Q: The target is the proteinase inhibitor I36 SMPI from Streptomycetaceae, with this sequence: MRRRIVCALALTTSLLSAMASPGAFAGEATAASCVPGQVCFWAAPGFTGTPAATFELATTNANECVSLPDGVDALSFANRMDRYVTMYQSRECATEGDFSTYPGQGVFVPKVPYVVRAFQIWEKP

The starting nanobody, numbered sequentially along its chain, is: QVQLVESGGGLVQPGRSLRLSCAASGYTFDYNLMAWYRQAPGKQRELVASIAPGYPPDYADSVKGRFTISRDNGKNTVYLQMNSLKPEDTAVYYCNVNMNGYWGQGTQVTVSS

Modelled complex:
């Protein structure tokens, strides 16, 4: 009876000890359909499939609530606009619900802390 | 409801340092952007520094290299270390969560010889 040789595979687990930033490294690699000048929303975590909604900087008014289309509840998003963006749980951008503001430097959020239903971009200072 | 309490302001001579603190409640710091703004008499409130989880801090050009924003999520607190203070830094300093329209009383910083 031959003994089973347990080959210990060399641990090539390069688990990137990337800081637990909210998906910045992994999300950037998988959200390629969101190009510079856009903010993009997916109905599933992890930027799955094509974006359920995409907005262009050139046609988005700053300081104004933008509701996602009816029936779109975003679970991941990418901000490729050169603007701060606030992401709201409320479709009306109400601050009684959850909201968070993100910088405009290629922010990729593969799992939102709450469902996103609207956003607002801010003018440059 | 968000409650923001700024502290650490005062009267100091040019070239000296101050450290501002802001304690926040009603928000989870772990995924929220924190910012410092300032408003000098007769001027509009301006962004001084911001820090979002997982992203580099951002600074106004006028304070780069002199000011450092940091956060301690365990204490729900954001800090502004202000070095090499100039008279132009004289203002009321406010902390803010997510750039919303809710503001506290702020803390006065006066830089004068």
């Amino acid at each position: 009876m031959r003994r089973r040789i347990v080959c210990a595979l060399a641990l090539t687990t390069s688990l990137l000890s990337a800081m637990a930033s909210p998906g910045a490294f992994a999300g950037e690699a998988t959200a390629a359909s969101c190009v510079p000048g856009q903010v993009c929303f997916w109905a599933a975590p992890g930027f799955t499939g094509t974006p359920a909604a995409t907005f262009e900087l050139a046609t988005t008014n700053a300081n104004e609530c933008v509701s996602l289309p009816d029936g779109v509840d975003a679970l991941s998003f990418a901000n490729r606009m050169d603007r701060y963006v606030t992401m709201y749980q409320s479709r009306e951008c109400a601050t009684e619900g959850d909201f968070s503001t993100y910088p405009g430097q290629g922010v990729f959020v593969p799992k939102v802390p709450y469902v996103v239903r609207a956003f607002q971009i801010w003018e440059k200072p | 409801q968000v409650q923001l309490v700024e502290s650490g302001g005062g009267l100091v001579q040019p070239g000296r340092s101050l450290r501002l603190s802001c304690a926040a409640s009603g928000y989870t710091f772990d995924y929220n952007l924190m910012a410092w703004y300032r408003q000098a008499p007769g001027k509009q409130r301006e962004l001084v520094a911001s820090i979002a989880p997982g992203y580099p801090p951002d600074y106004a050009d006028s304070v780069k290299g002199r000011f450092t924003i940091s956060r301690d999520n365990g204490k729900n607190t954001v800090y502004l270390q202000m070095n090499s203070l100039k008279p132009e830094d004289t203002a009321v300093y406010y902390c803010n969560v997510n750039m919303n329209g809710y503001w506290g009383q702020g803390t006065q910083v006066t830089v004068s010889s």

A: None of these binders has been made or tested; the structures and binding effects are all predictions.

Q: If we swap in N98Y, in the binder's CDR3, does it hold onto the target any differently?

A: Yes, it is predicted to lose much of its hold relative to the starting design, our reference. N98 hydrogen-bonds to the backbone of target F99 and T101 and rests against the F99 to T101 strand. With tyrosine, no reliable binding arrangement emerges. A small amide suits exposed backbone groups, and a bulky ring probably cannot reproduce that fit.

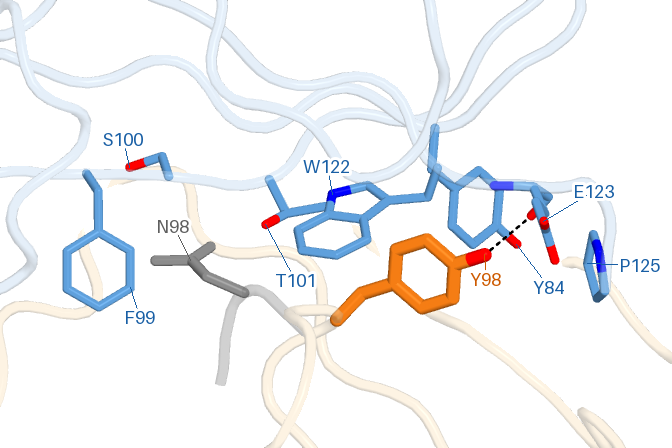
N98Y near target F99, S100 and T101, with the old side chain gray, the new one orange and target residues blue. In every panel, a dashed line is a polar contact in that particular model; the description keeps to bonds found in a majority of the models.

Q: Judge Y27I+P53A+D58R+N98M, spread across the binder's three CDRs: does binding drop?

A: Yes, predicted binding drops sharply, and the binder's placement becomes uncertain. In the reference, Y27 only grazes target F99, and P53 has no lasting contact. D58, however, hydrogen-bonds to target Y84, and N98 to the target's backbone. Arginine reverses the charge at 58 and methionine removes the amide at 98, so both are suspects, though neither is isolated here.

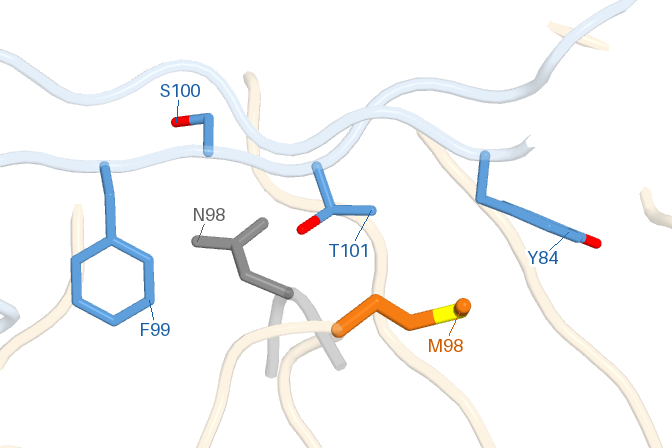
N98M, laid onto the reference pose, with target Y84, F99, S100 and T101.

Q: Characterise the binding outcome of L33D+S50R+P53I+G54T, in CDR1 and CDR2.

A: Severely impaired binding is predicted, with no dependable docking. Binder L33 lies against target Y84 and T101, while S50 touches and hydrogen-bonds to Y84. P53 and G54 make no consistent contact. Replacing a greasy leucine with a charge, and a small serine with a long arginine, could spoil the fit around Y84, but the blame cannot be divided.

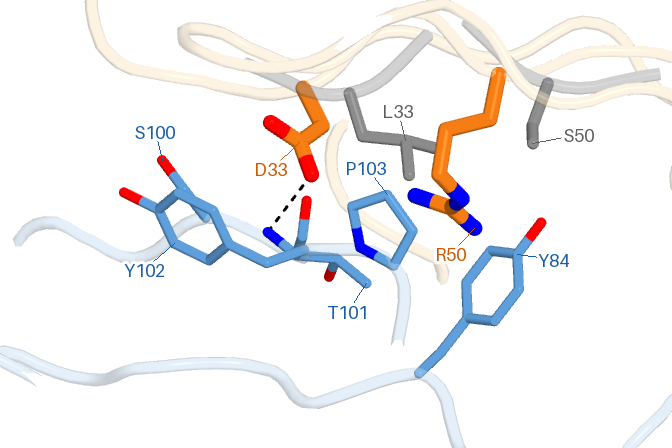
L33D and S50R with target Y84, T101 and P103.

Q: Predict the outcome of Y55F, in CDR2, on complex formation.

A: Complex formation is predicted to be disfavoured. Binder Y55 sits against target P103 and V107, whereas the phenylalanine variant has no trustworthy placement. Only a hydroxyl is removed, and the reference shows no hydrogen bond from it, so the contacts do not explain the loss.

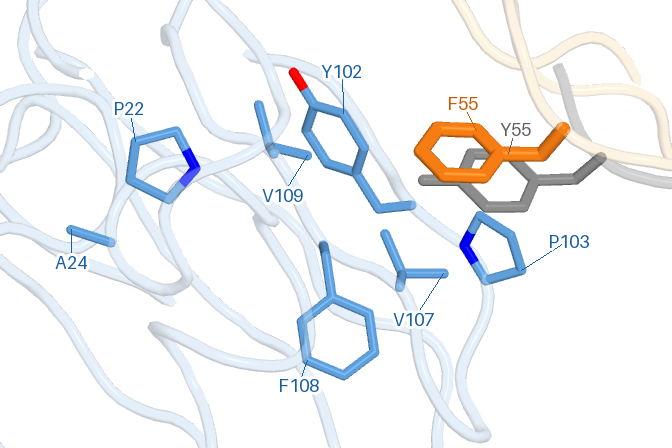
Y55F with target Y102, P103, V107 and V109.

Q: Does Y31L, in CDR1, reduce the binder's affinity?

A: No, it leaves predicted affinity about as is. The tyrosine leans on target P113; the leucine gives that up and merely brushes target S100. This suggests the P113 contact contributes little. The reference keeps Y31.

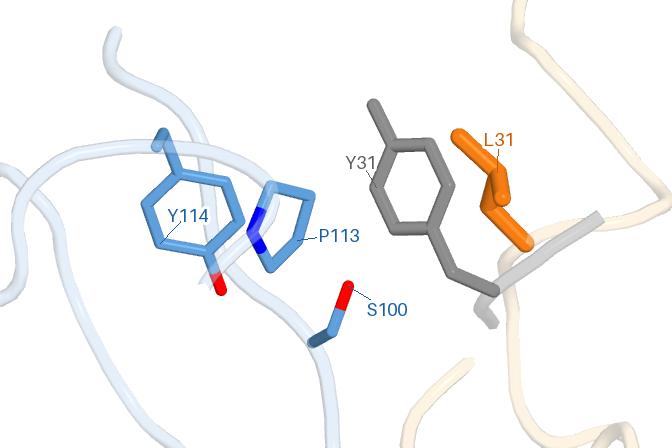
Y31L with target S100, P113 and Y114.

Q: Choose one label for L33G, in CDR1: beneficial, detrimental, or neutral.

A: Strongly detrimental in the prediction, which no longer settles on a binding mode. Glycine removes the whole side chain that lies against target Y84 and T101. That probably leaves a gap in the interface, and may also loosen the binder's backbone.

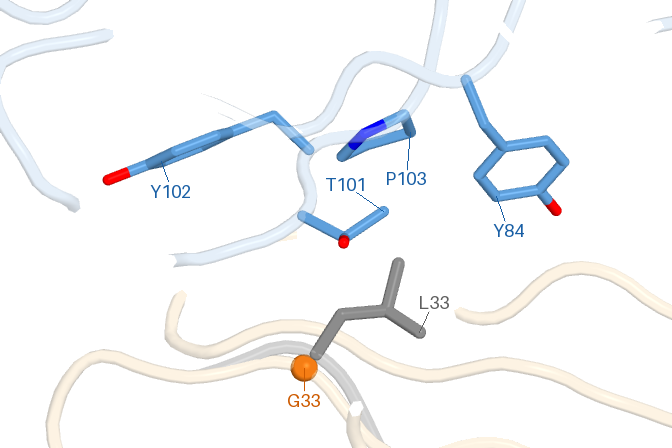
L33G, laid onto the reference pose, with target Y84 and T101.

Q: With G54E in CDR2, does the binder hold on any differently?

A: Not really; the predicted hold is much as before. Neither glycine nor glutamate keeps a contact with the target, so the new charge seems to have no partner. Elsewhere, binder M99 picks up target W122, without an evident benefit. The edit is not kept.

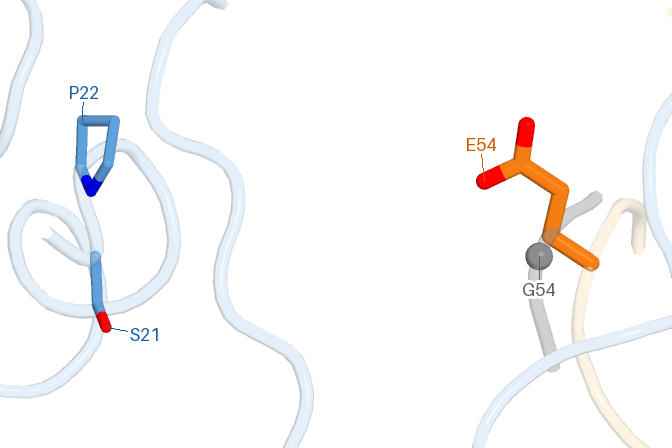
G54E with target S21 and P22.

Q: Judge N32Q+L33Y+S50N+M99Y, which involves all three CDRs: does binding drop?

A: Yes, it is predicted to drop steeply, leaving no credible pose. In the reference, N32 hydrogen-bonds to target S100, L33 and M99 both press on target Y84 and T101, and S50 hydrogen-bonds to Y84. Every replacement is larger, and three surround the same target tyrosine. Crowding is plausible, but no individual edit can be singled out.

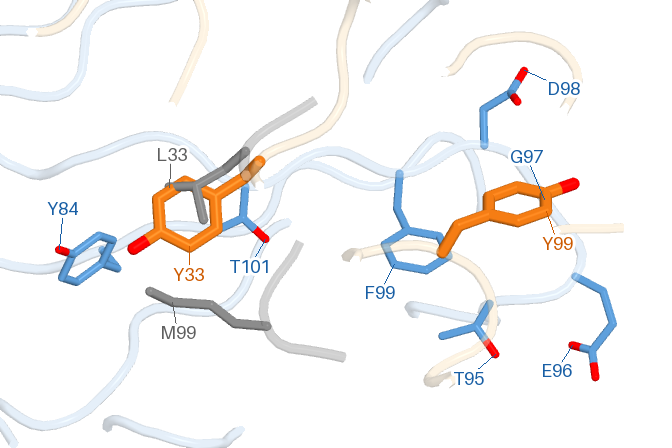
M99Y and L33Y, laid onto the reference pose, with target Y84, F99 and T101.

Q: Characterise the binding outcome of S50F, in CDR2.

A: Predicted binding is heavily impaired, and the docking is unresolved. Phenylalanine cannot make the serine's hydrogen bond to target Y84, and it needs far more room. An aromatic partner may sound attractive for a tyrosine, but this spot appears to suit a small polar group.

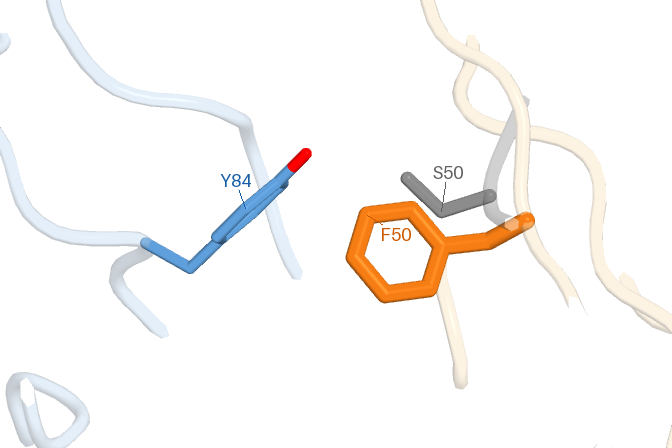
S50F with target Y84.

Q: Predict the outcome of N100I, in the binder's CDR3, on complex formation.

A: Complex formation is predicted to be strongly favoured. The asparagine touches target F99; isoleucine keeps that contact and also reaches target W122. A branched hydrocarbon likely suits these aromatic rings better than an amide, which is costly to take out of water without a hydrogen-bond partner. Binder M99 also meets W122, and the backbone of binder Y31 gains a hydrogen bond to target S100. This variant becomes the reference.

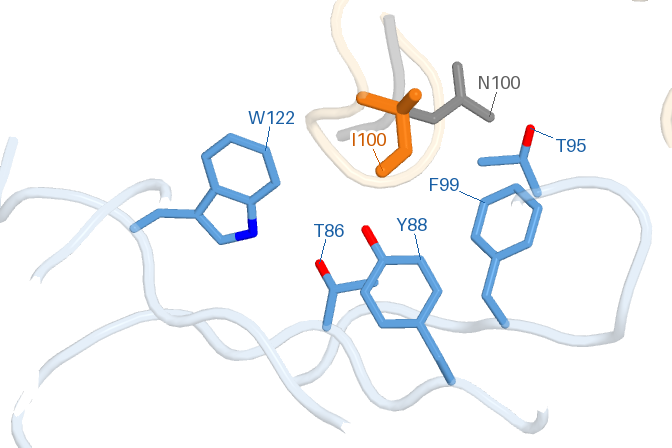
N100I with target Y88, F99 and W122.

Q: Does A52I, in CDR2, reduce affinity?

A: Yes, it greatly reduces predicted affinity compared with the N100I reference. The alanine now only skims target P103, which might suggest space to fill, yet isoleucine yields no convincing placement. Its branch next to the backbone may be hard to accommodate here.

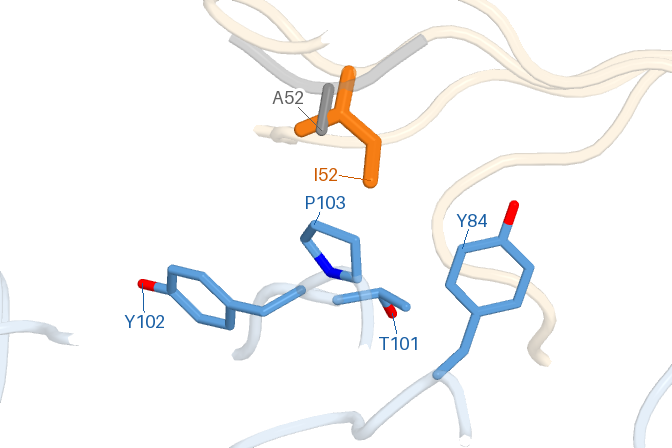
A52I with target Y102 and P103.

Q: Choose one label for A52L, at the same position: beneficial, detrimental, or neutral.

A: Detrimental in the prediction, though less so than isoleucine. Leucine replaces the faint touch on target P103 with packing against target Y102, and binder Y31 regains target P113. Branching farther from the backbone may make leucine easier to fit, but these added contacts do not explain why it trails alanine. The reference stands.

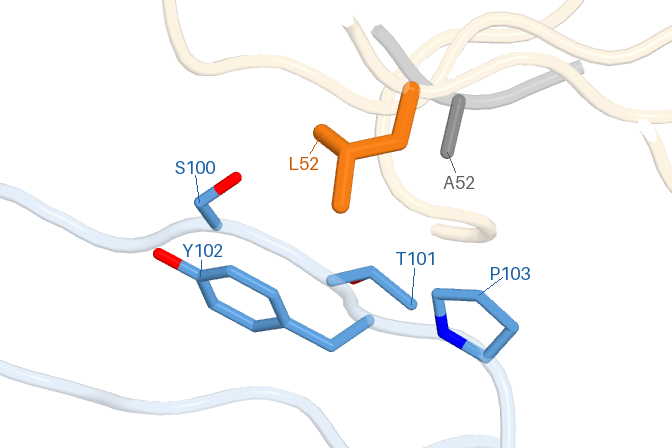
A52L with target Y102 and P103.

Q: If we swap in D30S+N32K+A52L+M99F, across the three CDRs, does the hold change?

A: Yes, the binder is predicted to hold on better, and all four edits enter the reference. Position 30 makes no lasting contact before or after. N32 only grazes target F99 and S100 in the N100I design, whereas K32 forms a salt bridge with target D98 and hydrogen-bonds to S100 and the backbone of F99. Lysine has both the reach and the charge for that acidic loop residue. L52 rests on target Y102 and P103. The binder's new F99 keeps methionine's contacts with target Y84, T101 and W122 and adds P125, plausibly because a broad ring suits this largely nonpolar patch.

In the binder's framework, Y37 gains target P125, while L47 loses Y84 and P125. Binder N98 makes a hydrogen bond to the backbone of target F99, and Y31 loses its backbone bond to target S100. Since A52L alone is unfavourable, the gain presumably comes from the other edits or their interplay, with none individually credited.

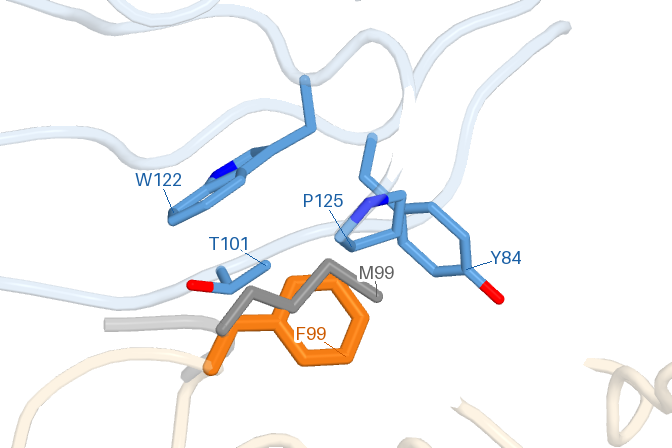
M99F with target Y84, T101, W122 and P125.

Q: Judge L33S, in CDR1: does binding drop?

A: Yes, predicted binding falls a long way, and the pose becomes unreliable. Serine is too short and polar to replace leucine's nonpolar surface against target Y84 and T101. Together with the glycine result, this suggests that the packing at 33 is central to the interface.

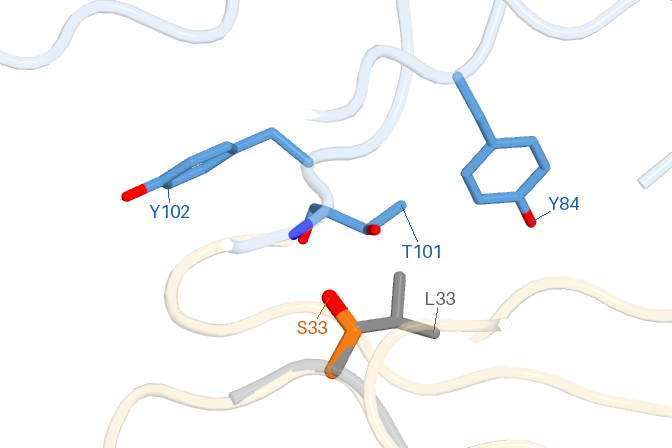
L33S, laid onto the reference pose, with target Y84, T101 and Y102.

Q: Characterise the binding outcome of P53T, in CDR2.

A: Improved binding is predicted, and T53 joins the reference. Neither residue has a consistent target contact, so contacts do not account for the gain. Releasing proline's backbone constraint might help the loop present L52 and Y55, but that is conjecture.

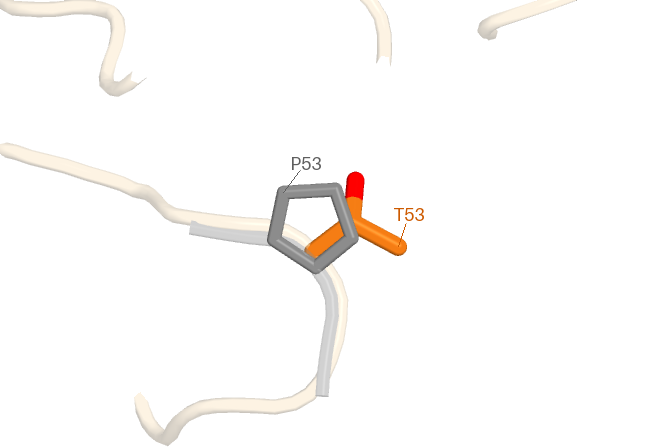
P53T, with no target residue close enough to be drawn.

Q: Predict the outcome of Y55I, in CDR2, on complex formation.

A: It is predicted to be disfavoured, so Y55 stays. Tyrosine spans target P103 and V107, while the shorter isoleucine retains only V107. Lost reach may contribute, but phenylalanine also falls short in the starting design, so the preference seems to be for tyrosine specifically.

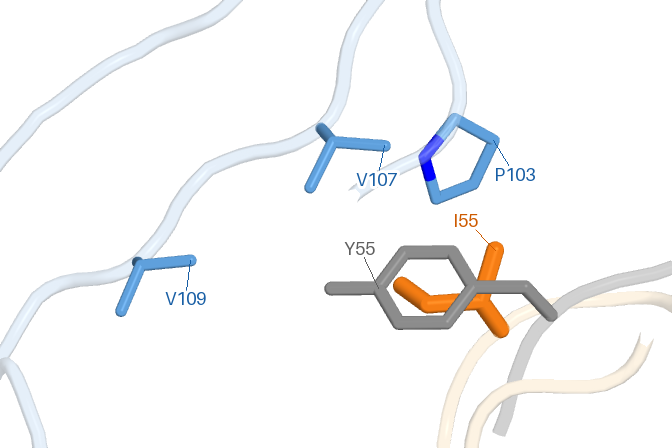
Y55I with target P103, V107 and V109.

Q: Does N98T, in the binder's CDR3, reduce affinity?

A: Yes, it reduces predicted affinity substantially. Threonine still touches target F99, and its backbone still hydrogen-bonds to target T101. It loses asparagine's side-chain bonds to the backbone of F99 and T101, along with the packing on S100 and T101. Being small and polar is apparently not enough. The amide's reach and geometry seem to matter, consistent with the tyrosine and methionine variants.

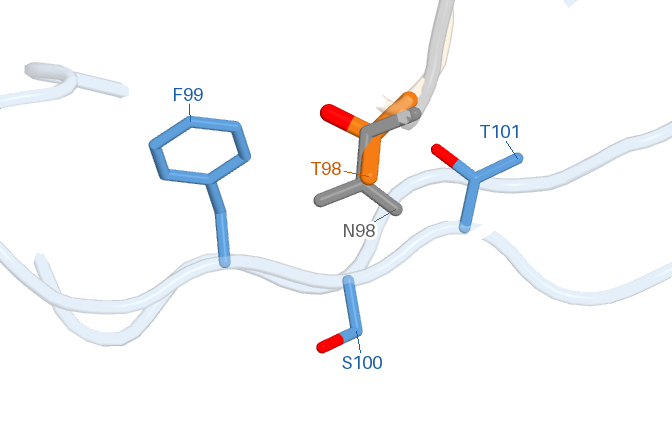
N98T with target F99, S100 and T101.

Q: Which design comes out best overall?

A: The one carrying D30S+N32K+A52L+P53T+M99F+N100I. It has a confidently modelled interface and is predicted to bind far better than the start. Its sequence is: QVQLVESGGGLVQPGRSLRLSCAASGYTFSYKLMAWYRQAPGKQRELVASILTGYPPDYADSVKGRFTISRDNGKNTVYLQMNSLKPEDTAVYYCNVNFIGYWGQGTQVTVSS

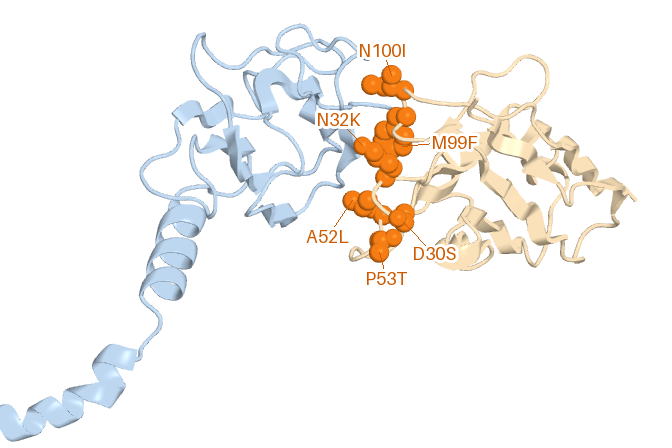
The final complex, with the target pale blue, the binder pale orange and side chains that differ from the start as orange spheres.

Q: What does this target want from a binder?

A: The predictions favor a close polar fit to the target's F99 to T101 strand, with nonpolar packing alongside. Binder N98 supplies an amide for that backbone, and L33 covers target Y84 and T101. Target Y84 also takes hydrogen bonds from the binder's small S50 and from D58, although D58 is never varied alone. Binder Y55 suits target P103 and V107.

The clearest gain comes from a hydrophobic side chain at binder position 100, against target F99 and W122. Lysine at 32, facing target D98, and phenylalanine at 99, reaching target W122 and P125, are supported only as part of a combination. Threonine at 53 helps without a steady contact, while 31 and 54 tolerate the substitutions tried.

The predictions argue against replacing binder N98 or Y55, shrinking L33, putting bulk at 50, or enlarging 52 on its own, especially to isoleucine.